The target is a DUF4440 domain-containing protein from Caenorhabditis.

Target sequence: MVSKMMQTCEDPSELKKILAPYFEGFNRTTEIADAEGSMKFMHPQGVIVQKDTTSTFGKEALTDLFKRWYDFTGPYYFNRYDEKYSGGGDYIVVEAKMELEKVGGNEVFLRGDVMHIWKKEQDKWLMFYEQYHVDS

Starting nanobody binder, numbered sequentially along its chain: QWQLVESGGGLVQAGGSLRLSCTASGFTVIVLVWGWYRQTAGNEREWVAFITRSGRTAYADSVKGRFTISRDNAKNTVYLQMNSLKPEDTAVYYCAAVRSDRRRIYFYWGQGTPVTVSS

Predicted starting complex, target first:
């Protein structure tokens, strides 16, 4: 087990390159508040967790969450920084700080921490798990 | 049933002040984010200010230095102190809140309170 896992561990810079187009694609959906588009980057059995409170599971509930969230925030730029990539094989873990910035300005209106687990399904990567923590 | 009720809007001369209040009816809970938005006829809602659970604040550039958001968690109330008001601040002001429990994340909007700033 340990030997096989170490053989499949990948360089963080390679993991970042793998996910770059997926993060770019997801970010484009936040920039136009496109909940259906955002859901296309989520695993249909995925989960989003508001740290210490709520888990939202599955395609229907996650799509509804994105719709209600974008109704609340409006469109925004999703800025990730201090990113740490780990994992290998069919899973990539990303930990980052986040800032949400209004489209059309330089106004950061929310800050926090985020952790994603991306899972490879055939030839594409889907966000299987996200935990976020808004500015506390 | 949790709902938000705004008050404190009205007519004021340019350079004047108003204080808006927004009270949540229902159980006392921890609100993750309180916010104020405003809207003029024919336009999209404009974000004005947020205050987070930790007490951190953020403001739209158009109101920074003139408006102050604050809260009283014991009263389930958020405030918007609006100073040095300008005619372009004329809008319907909405409070908003995000809260959660073990089952769901909840998003609430108030009914709006009109603010008119005459020159």
């Amino acid at each position: 087990m340990v030997s096989k896992m170490m053989q499949t561990c990948e360089d963080p810079s390679e993991l970042k390159k793998i996910l770059a187009p997926y993060f770019e694609g997801f970010n484009r959906t936040t920039e136009i508040a496109d909940a259906e588009g955002s859901m296309k980057f989520m695993h249909p059995q995925g989960v989003i967790v508001q740290k210490d409170t709520t888990s939202t599971f599955g395609k229907e509930a996650l799509t509804d969450l994105f719709k209600r969230w974008y109704d609340f925030t409006g469109p925004y730029y999703f800025n990730r920084y201090d990113e740490k990539y780990s994992g290998g094989g069919d899973y990539i873990v990303v930990e980052a700080k986040m800032e949400l910035e209004k489209v059309g300005g330089n106004e950061v209106f929310l800050r926090g921490d985020v952790m994603h687990i991306w899972k490879k399904e055939q030839d594409k990567w889907l966000m299987f798990y996200e935990q976020y923590h808004v500015d506390s | 049933q949790w709902q938000l009720v705004e008050s404190g809007g009205g007519l004021v001369q340019a350079g004047g002040s108003l204080r808006l209040s927004c009270t949540a009816s229902g159980f006392t809970v921890i609100v993750l984010v309180w916010g104020w938005y405003r809207q003029t006829a024919g336009n999209e809602r404009e974000w004005v200010a947020f205050i987070t659970r930790s007490g951190r604040t953020a403001y739209a550039d158009s109101v920074k230095g003139r408006f102050t958001i604050s809260r009283d968690n014991a009263k389930n109330t958020v405030y918007l102190q609006m100073n040095s008001l300008k005619p372009e601040d004329t809008a319907v002001y909405y409070c908003a809140a995000v809260r959660s429990d073990r089952r769901r994340i909840y998003f609430y909007w108030g009914q709006g309170t009109p603010v008119t700033v005459s020159s």

All structures and outcomes here are computed rather than measured, with each effect judged by comparing one predicted interface with another.

## Round 1: positions 101 and 105

What happens if the binder's CDR3 takes two substitutions, aspartate 101 to glycine and isoleucine 105 to valine?

The variant ranks far worse than the start, which remains our template, the design to beat. In the template, Asp101 makes a backbone hydrogen bond to target Thr54, while Ile105 rests against target Thr54 and Leu65. The variant cannot be placed reliably on the target. A looser loop or a smaller hydrophobic side chain could be responsible.

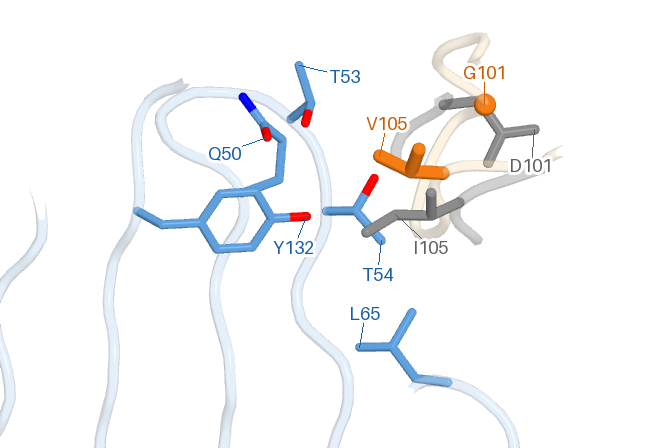
Isoleucine 105 to valine and aspartate 101 to glycine, overlaid on the template's pose, with old side chains gray, new ones orange and target residues, including Thr54 and Leu65, blue. Here and below, any dashes link polar atoms that lie close in one sampled model; the description keeps to bonds found in a majority of the models.

## Round 2: positions 59 and 104

How about tyrosine 59 to lysine in CDR2, with arginine 104 to serine in CDR3?

This is a better predicted binder and becomes the template. Ser104 keeps the backbone hydrogen bond to target Thr54, shedding both a salt bridge to target Asp64 and a positive charge beside target Arg68. Position 59 loses only a faint contact with target Glu107. Relief of repulsion may explain the gain, though neither substitution is tested alone.

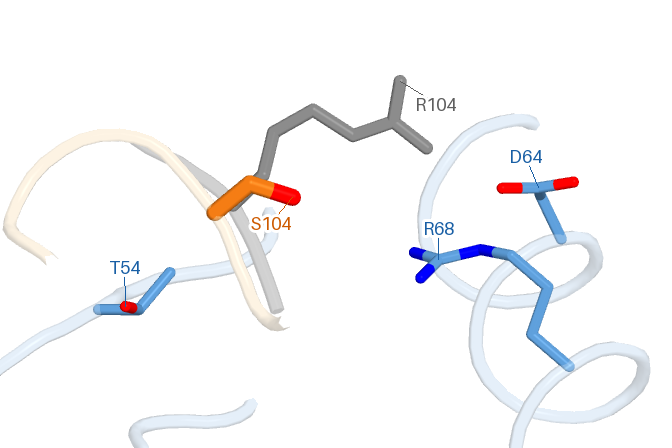
Arginine 104 to serine, beside target Thr54, Asp64 and Arg68.

## Round 3: positions 53 and 105

What would you expect from arginine 53 to isoleucine in CDR2 and isoleucine 105 to proline in CDR3?

The pair ranks far worse, and no dependable complex emerges. Arg53 only grazes target Asp135 in the template, but Ile105 lies against target Gln50 and Thr54 and has a backbone hydrogen bond to target Arg68. Proline restricts the backbone and lacks an amide hydrogen, making it the likelier cause.

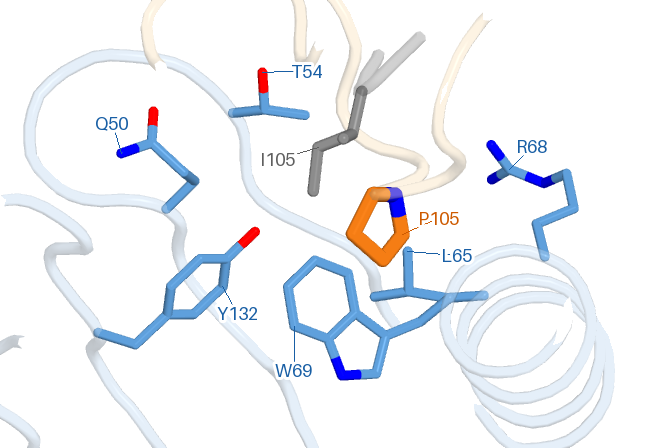
Isoleucine 105 to proline, overlaid on the template's pose near target Gln50, Thr54 and Arg68.

## Round 4: positions 104 and 107

Within CDR3, what do serine 104 to aspartate and phenylalanine 107 to tyrosine do?

They give a far poorer predicted binder, with uncertain placement. The template's Phe107 nestles among target Leu65, Arg68, Trp69 and Phe72, a largely hydrophobic helical surface where a hydroxyl could be costly to bury. The new charge at binder position 104 may also contribute.

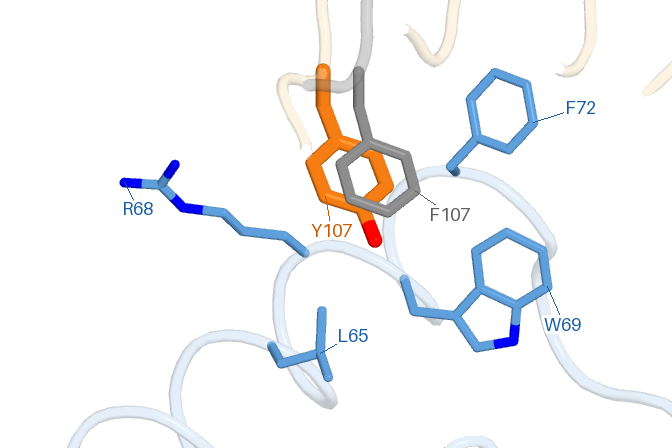
Phenylalanine 107 to tyrosine, among target Leu65, Arg68, Trp69 and Phe72.

## Round 5: positions 32 and 56

Where does a design land with leucine 32 to phenylalanine in CDR1 and arginine 56 to lysine in CDR2?

It ranks far worse. Beforehand, Leu32 leans on target Gln50 and Arg56 just brushes target Ser136; afterward, there is no trustworthy arrangement to inspect. The larger ring might crowd the interface, but these modest contacts do not explain so large a drop.

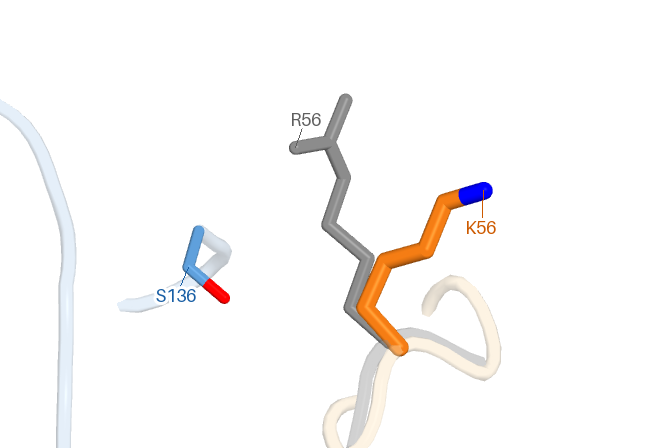
Arginine 56 to lysine, overlaid on the template's pose near target Ser136.

## Round 6: positions 54 and 104

Suppose we change serine 54 to asparagine in CDR2 and serine 104 to histidine in CDR3. Which way does the ranking move?

The variant ranks worse. Ser54 hydrogen bonds to target Asp135, whereas Asn54 bonds to that residue's backbone and touches target Ser136. His104 retains the backbone bond to target Thr54. With so much preserved, the contacts offer no clear reason for the decline.

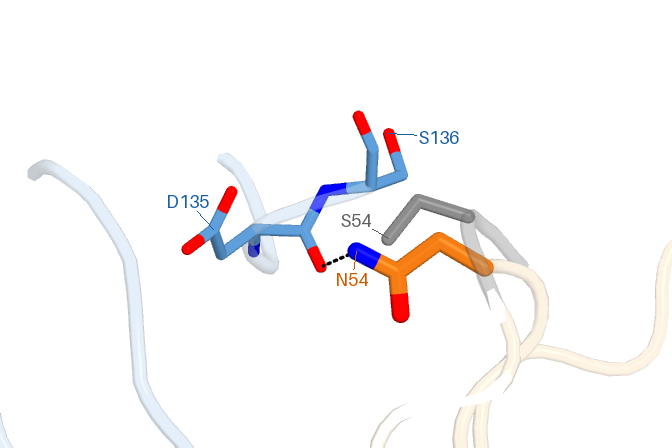
Serine 54 to asparagine, beside target Asp135 and Ser136.

## Round 7: positions 98 and 104

What follows from valine 98 to phenylalanine and serine 104 to leucine, both in CDR3?

A far poorer predicted binder results, with no settled position on the target. Val98 already meets target Phe72 in the template, so a bulky ring may not fit there. Leucine also puts a greasy side chain in the polar neighborhood of target Thr54, another possible cost.

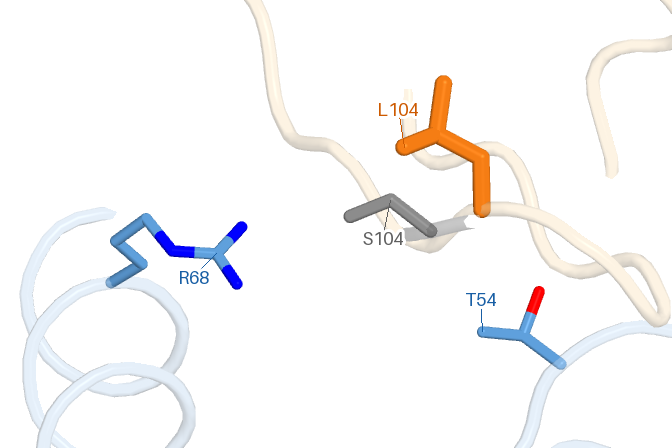
Serine 104 to leucine, overlaid on the template's pose near target Thr54 and Arg68.

## Round 8: positions 103 and 104

And if CDR3 takes arginine 103 to serine and serine 104 to glycine?

This design ranks better and is the new template. Position 103 skims target Thr54 before and after, while Gly104 loses the backbone bond to it. Elsewhere, binder Phe50 gains target Thr73 and Lys102, binder Trp47 trades target Phe109 for Gly105, and binder Leu32 and Val33 lose their packing. A more flexible, less positive loop may let the binder settle differently.

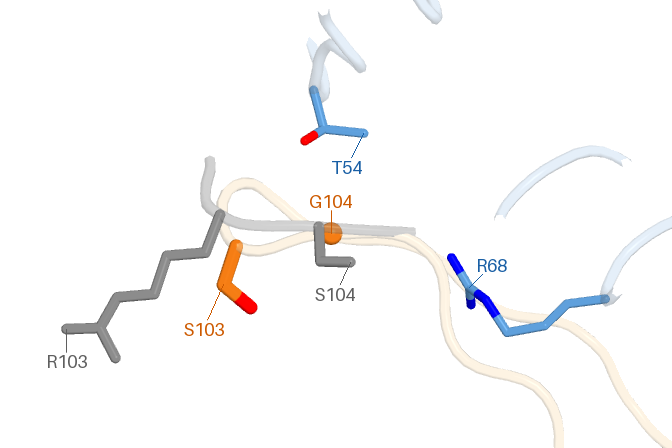
Arginine 103 to serine and serine 104 to glycine, near target Thr54 and Arg68.

## Round 9: positions 103 and 107

How does this template respond to serine 103 to arginine and phenylalanine 107 to isoleucine in CDR3?

The variant is a far poorer predicted binder and cannot be positioned with confidence. Ser103 hardly engages the target, whereas Phe107 sits against target Arg68, Trp69 and Phe72. Branched isoleucine probably cannot replace a flat ring among those aromatics, although restoring Arg103 may also undo part of the previous gain.

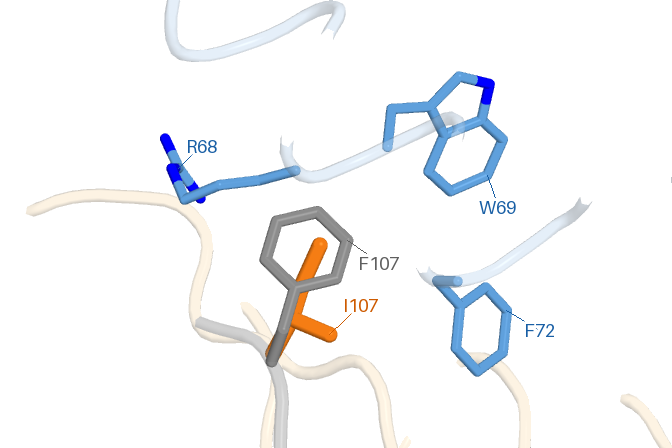
Phenylalanine 107 to isoleucine, beside target Arg68, Trp69 and Phe72.

## Round 10: positions 54 and 57

In CDR2, what comes of serine 54 to lysine and threonine 57 to tryptophan?

Together they rank far worse. Lys54 touches target Ser136 as serine does, and Trp57 finds no lasting partner where threonine skims target Glu107 and Val108. Some contacts form elsewhere, but the packing that binder Phe50 and Trp47 gain in round 8 disappears. The larger side chains may shift how the binder sits.

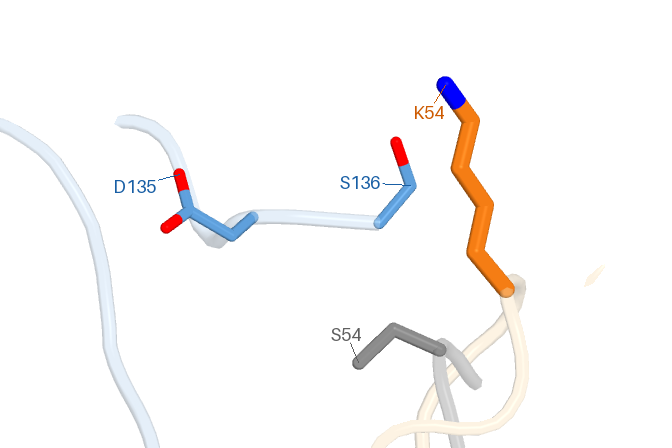
Serine 54 to lysine, near target Asp135 and Ser136.

## Round 11: positions 53 and 97

What is your guess for arginine 53 to histidine in CDR2 and alanine 97 to leucine in CDR3?

This one ranks worse. His53 loses arginine's contact with target Ser136, and Leu97, like alanine, scarcely reaches target Phe72. Contacts with target Lys102, Gly105 and Glu107 also fall away, suggesting that the disturbance spreads beyond the substituted sites.

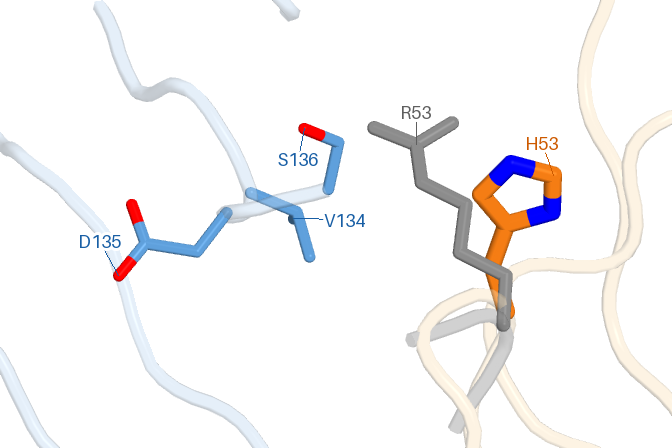
Arginine 53 to histidine, beside target Val134, Asp135 and Ser136.

## Round 12: positions 32 and 59

How do leucine 32 to aspartate in CDR1 and lysine 59 to tyrosine in CDR2 fare?

The design ranks about the same, so the template stays. Leu32 by now only brushes target Gln50, and Asp32 has no consistent partner. Tyr59 keeps the backbone hydrogen bond to target Glu107, though contacts with target Gly104 and Gly105 lapse elsewhere. Perhaps neither side chain matters much here, or their effects cancel.

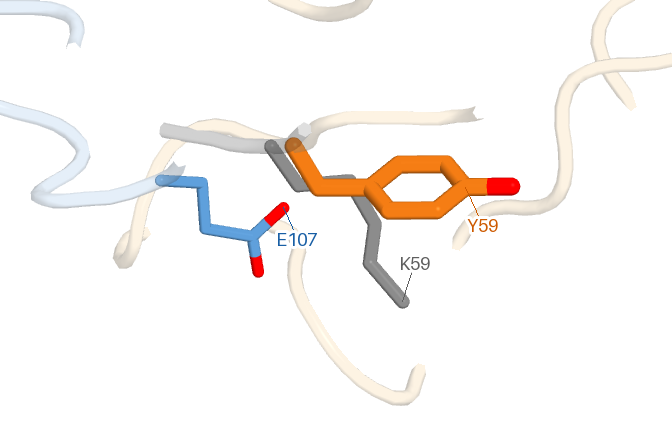
Lysine 59 to tyrosine, beside target Glu107.

## Round 13: positions 50 and 101

What about phenylalanine 50 to leucine in CDR2, alongside aspartate 101 to glycine in CDR3?

We get a far poorer predicted binder, without a reliable docking arrangement. The template's Phe50 spans target Phe72, Thr73, Lys102 and Phe109, a patch leucine may be too small to cover. Asp101 only grazes target Thr53 and Thr54, yet glycine here accompanies the drop in round 1 too, so loop shape could matter.

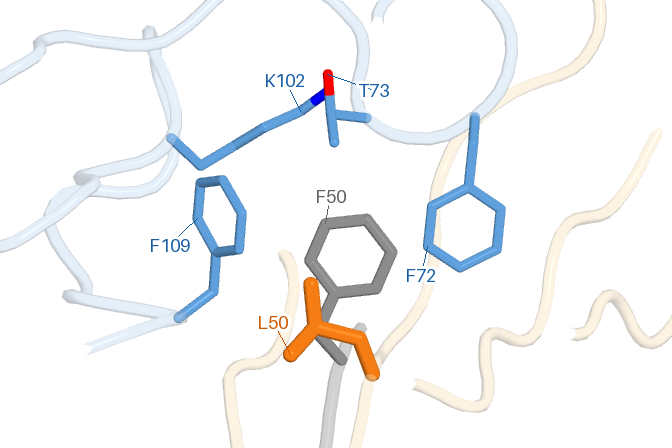
Phenylalanine 50 to leucine, among target Phe72, Thr73, Lys102 and Phe109.

## Round 14: positions 56 and 103

Take arginine 56 to lysine in CDR2 and serine 103 to aspartate in CDR3. How does that compare?

It ranks worse than the template. Arg56 lies along target Val108 and Arg111 despite the like charge. Lys56 loses that packing while staying near target Arg111, plausibly keeping the penalty without the benefit. Asp103, like serine, makes only glancing contact with target Thr54.

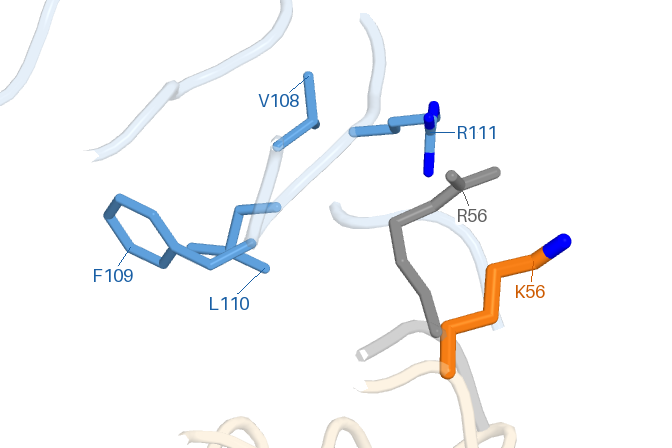
Arginine 56 to lysine, near target Val108, Phe109 and Arg111.

## Round 15: positions 50 and 103

What do you make of phenylalanine 50 to tyrosine in CDR2 with serine 103 to glycine in CDR3?

The combination ranks far worse, and its placement is unresolved. Ser103 has little contact to lose, although glycine could loosen the loop. The stronger suspect is the added hydroxyl, which may not fit where Phe50 meets target Phe72 and Phe109.

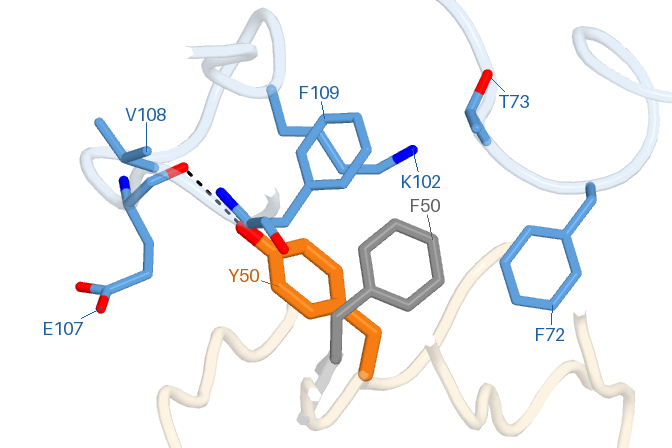
Phenylalanine 50 to tyrosine, among target Phe72, Thr73, Lys102 and Phe109.

## Round 16: positions 52 and 59

What happens with threonine 52 to serine and lysine 59 to tyrosine, both in CDR2?

They yield a better predicted binder, which becomes the template. Ser52, like threonine, lightly touches target Phe109, and Tyr59 gives up the backbone bond to target Glu107. The gains lie nearby: binder Arg53 reaches target Val134 and the backbone of Asp135, while binder Arg56 meets target Phe109. Removing a methyl group may let CDR2 settle closer, but that substitution is never tested alone.

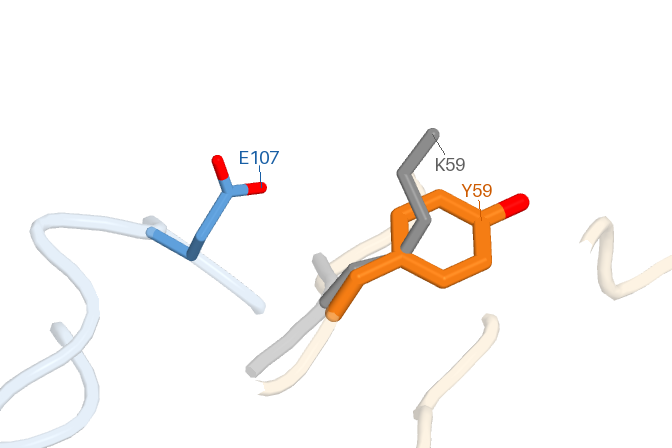
Lysine 59 to tyrosine, next to target Glu107.

## What the target wants

The round 16 design is the best overall and ranks far better than the start, with a confidently predicted interface. It carries threonine 52 to serine, arginine 103 to serine and arginine 104 to glycine.

Final sequence: QWQLVESGGGLVQAGGSLRLSCTASGFTVIVLVWGWYRQTAGNEREWVAFISRSGRTAYADSVKGRFTISRDNAKNTVYLQMNSLKPEDTAVYYCAAVRSDRSGIYFYWGQGTPVTVSS

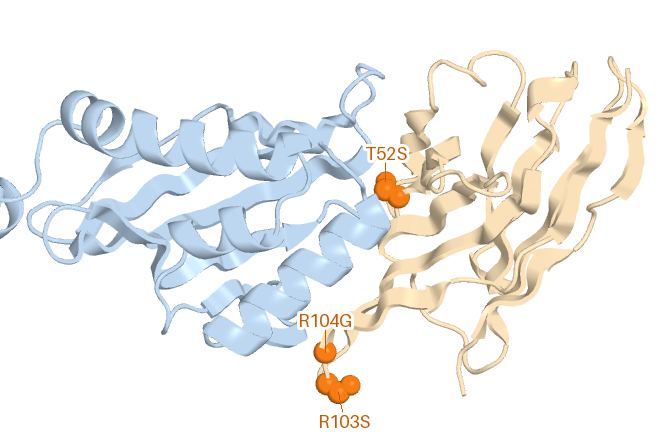
The final complex, with the target pale blue, the binder pale orange and side chains that differ from the start as orange spheres.

So what do the predictions favor? They favor a hydrophobic cluster around target Phe72, built from binder Val33, Phe50, Ala96, Val98, Phe107 and Trp109, with binder Tyr37 hydrogen bonding to that target residue's backbone. Binder Ile105 extends the packing to target Thr54 and Leu65. At the edges, binder Arg53 and Arg56 lay long side chains against the target, and framework Lys64 forms a salt bridge with target Glu107.

Because substitutions come in pairs, preferences at single positions remain inferences. On the binder, the predictions favor phenylalanine at 50 and 107, isoleucine at 105, compact valine at 98, and small residues at 52, 103 and 104. They argue against adding hydroxyls to those two rings or replacing them with aliphatic chains, against glycine at 101, against shortening the arginines at 53 and 56, and against extra bulk at 54, 57 or 98.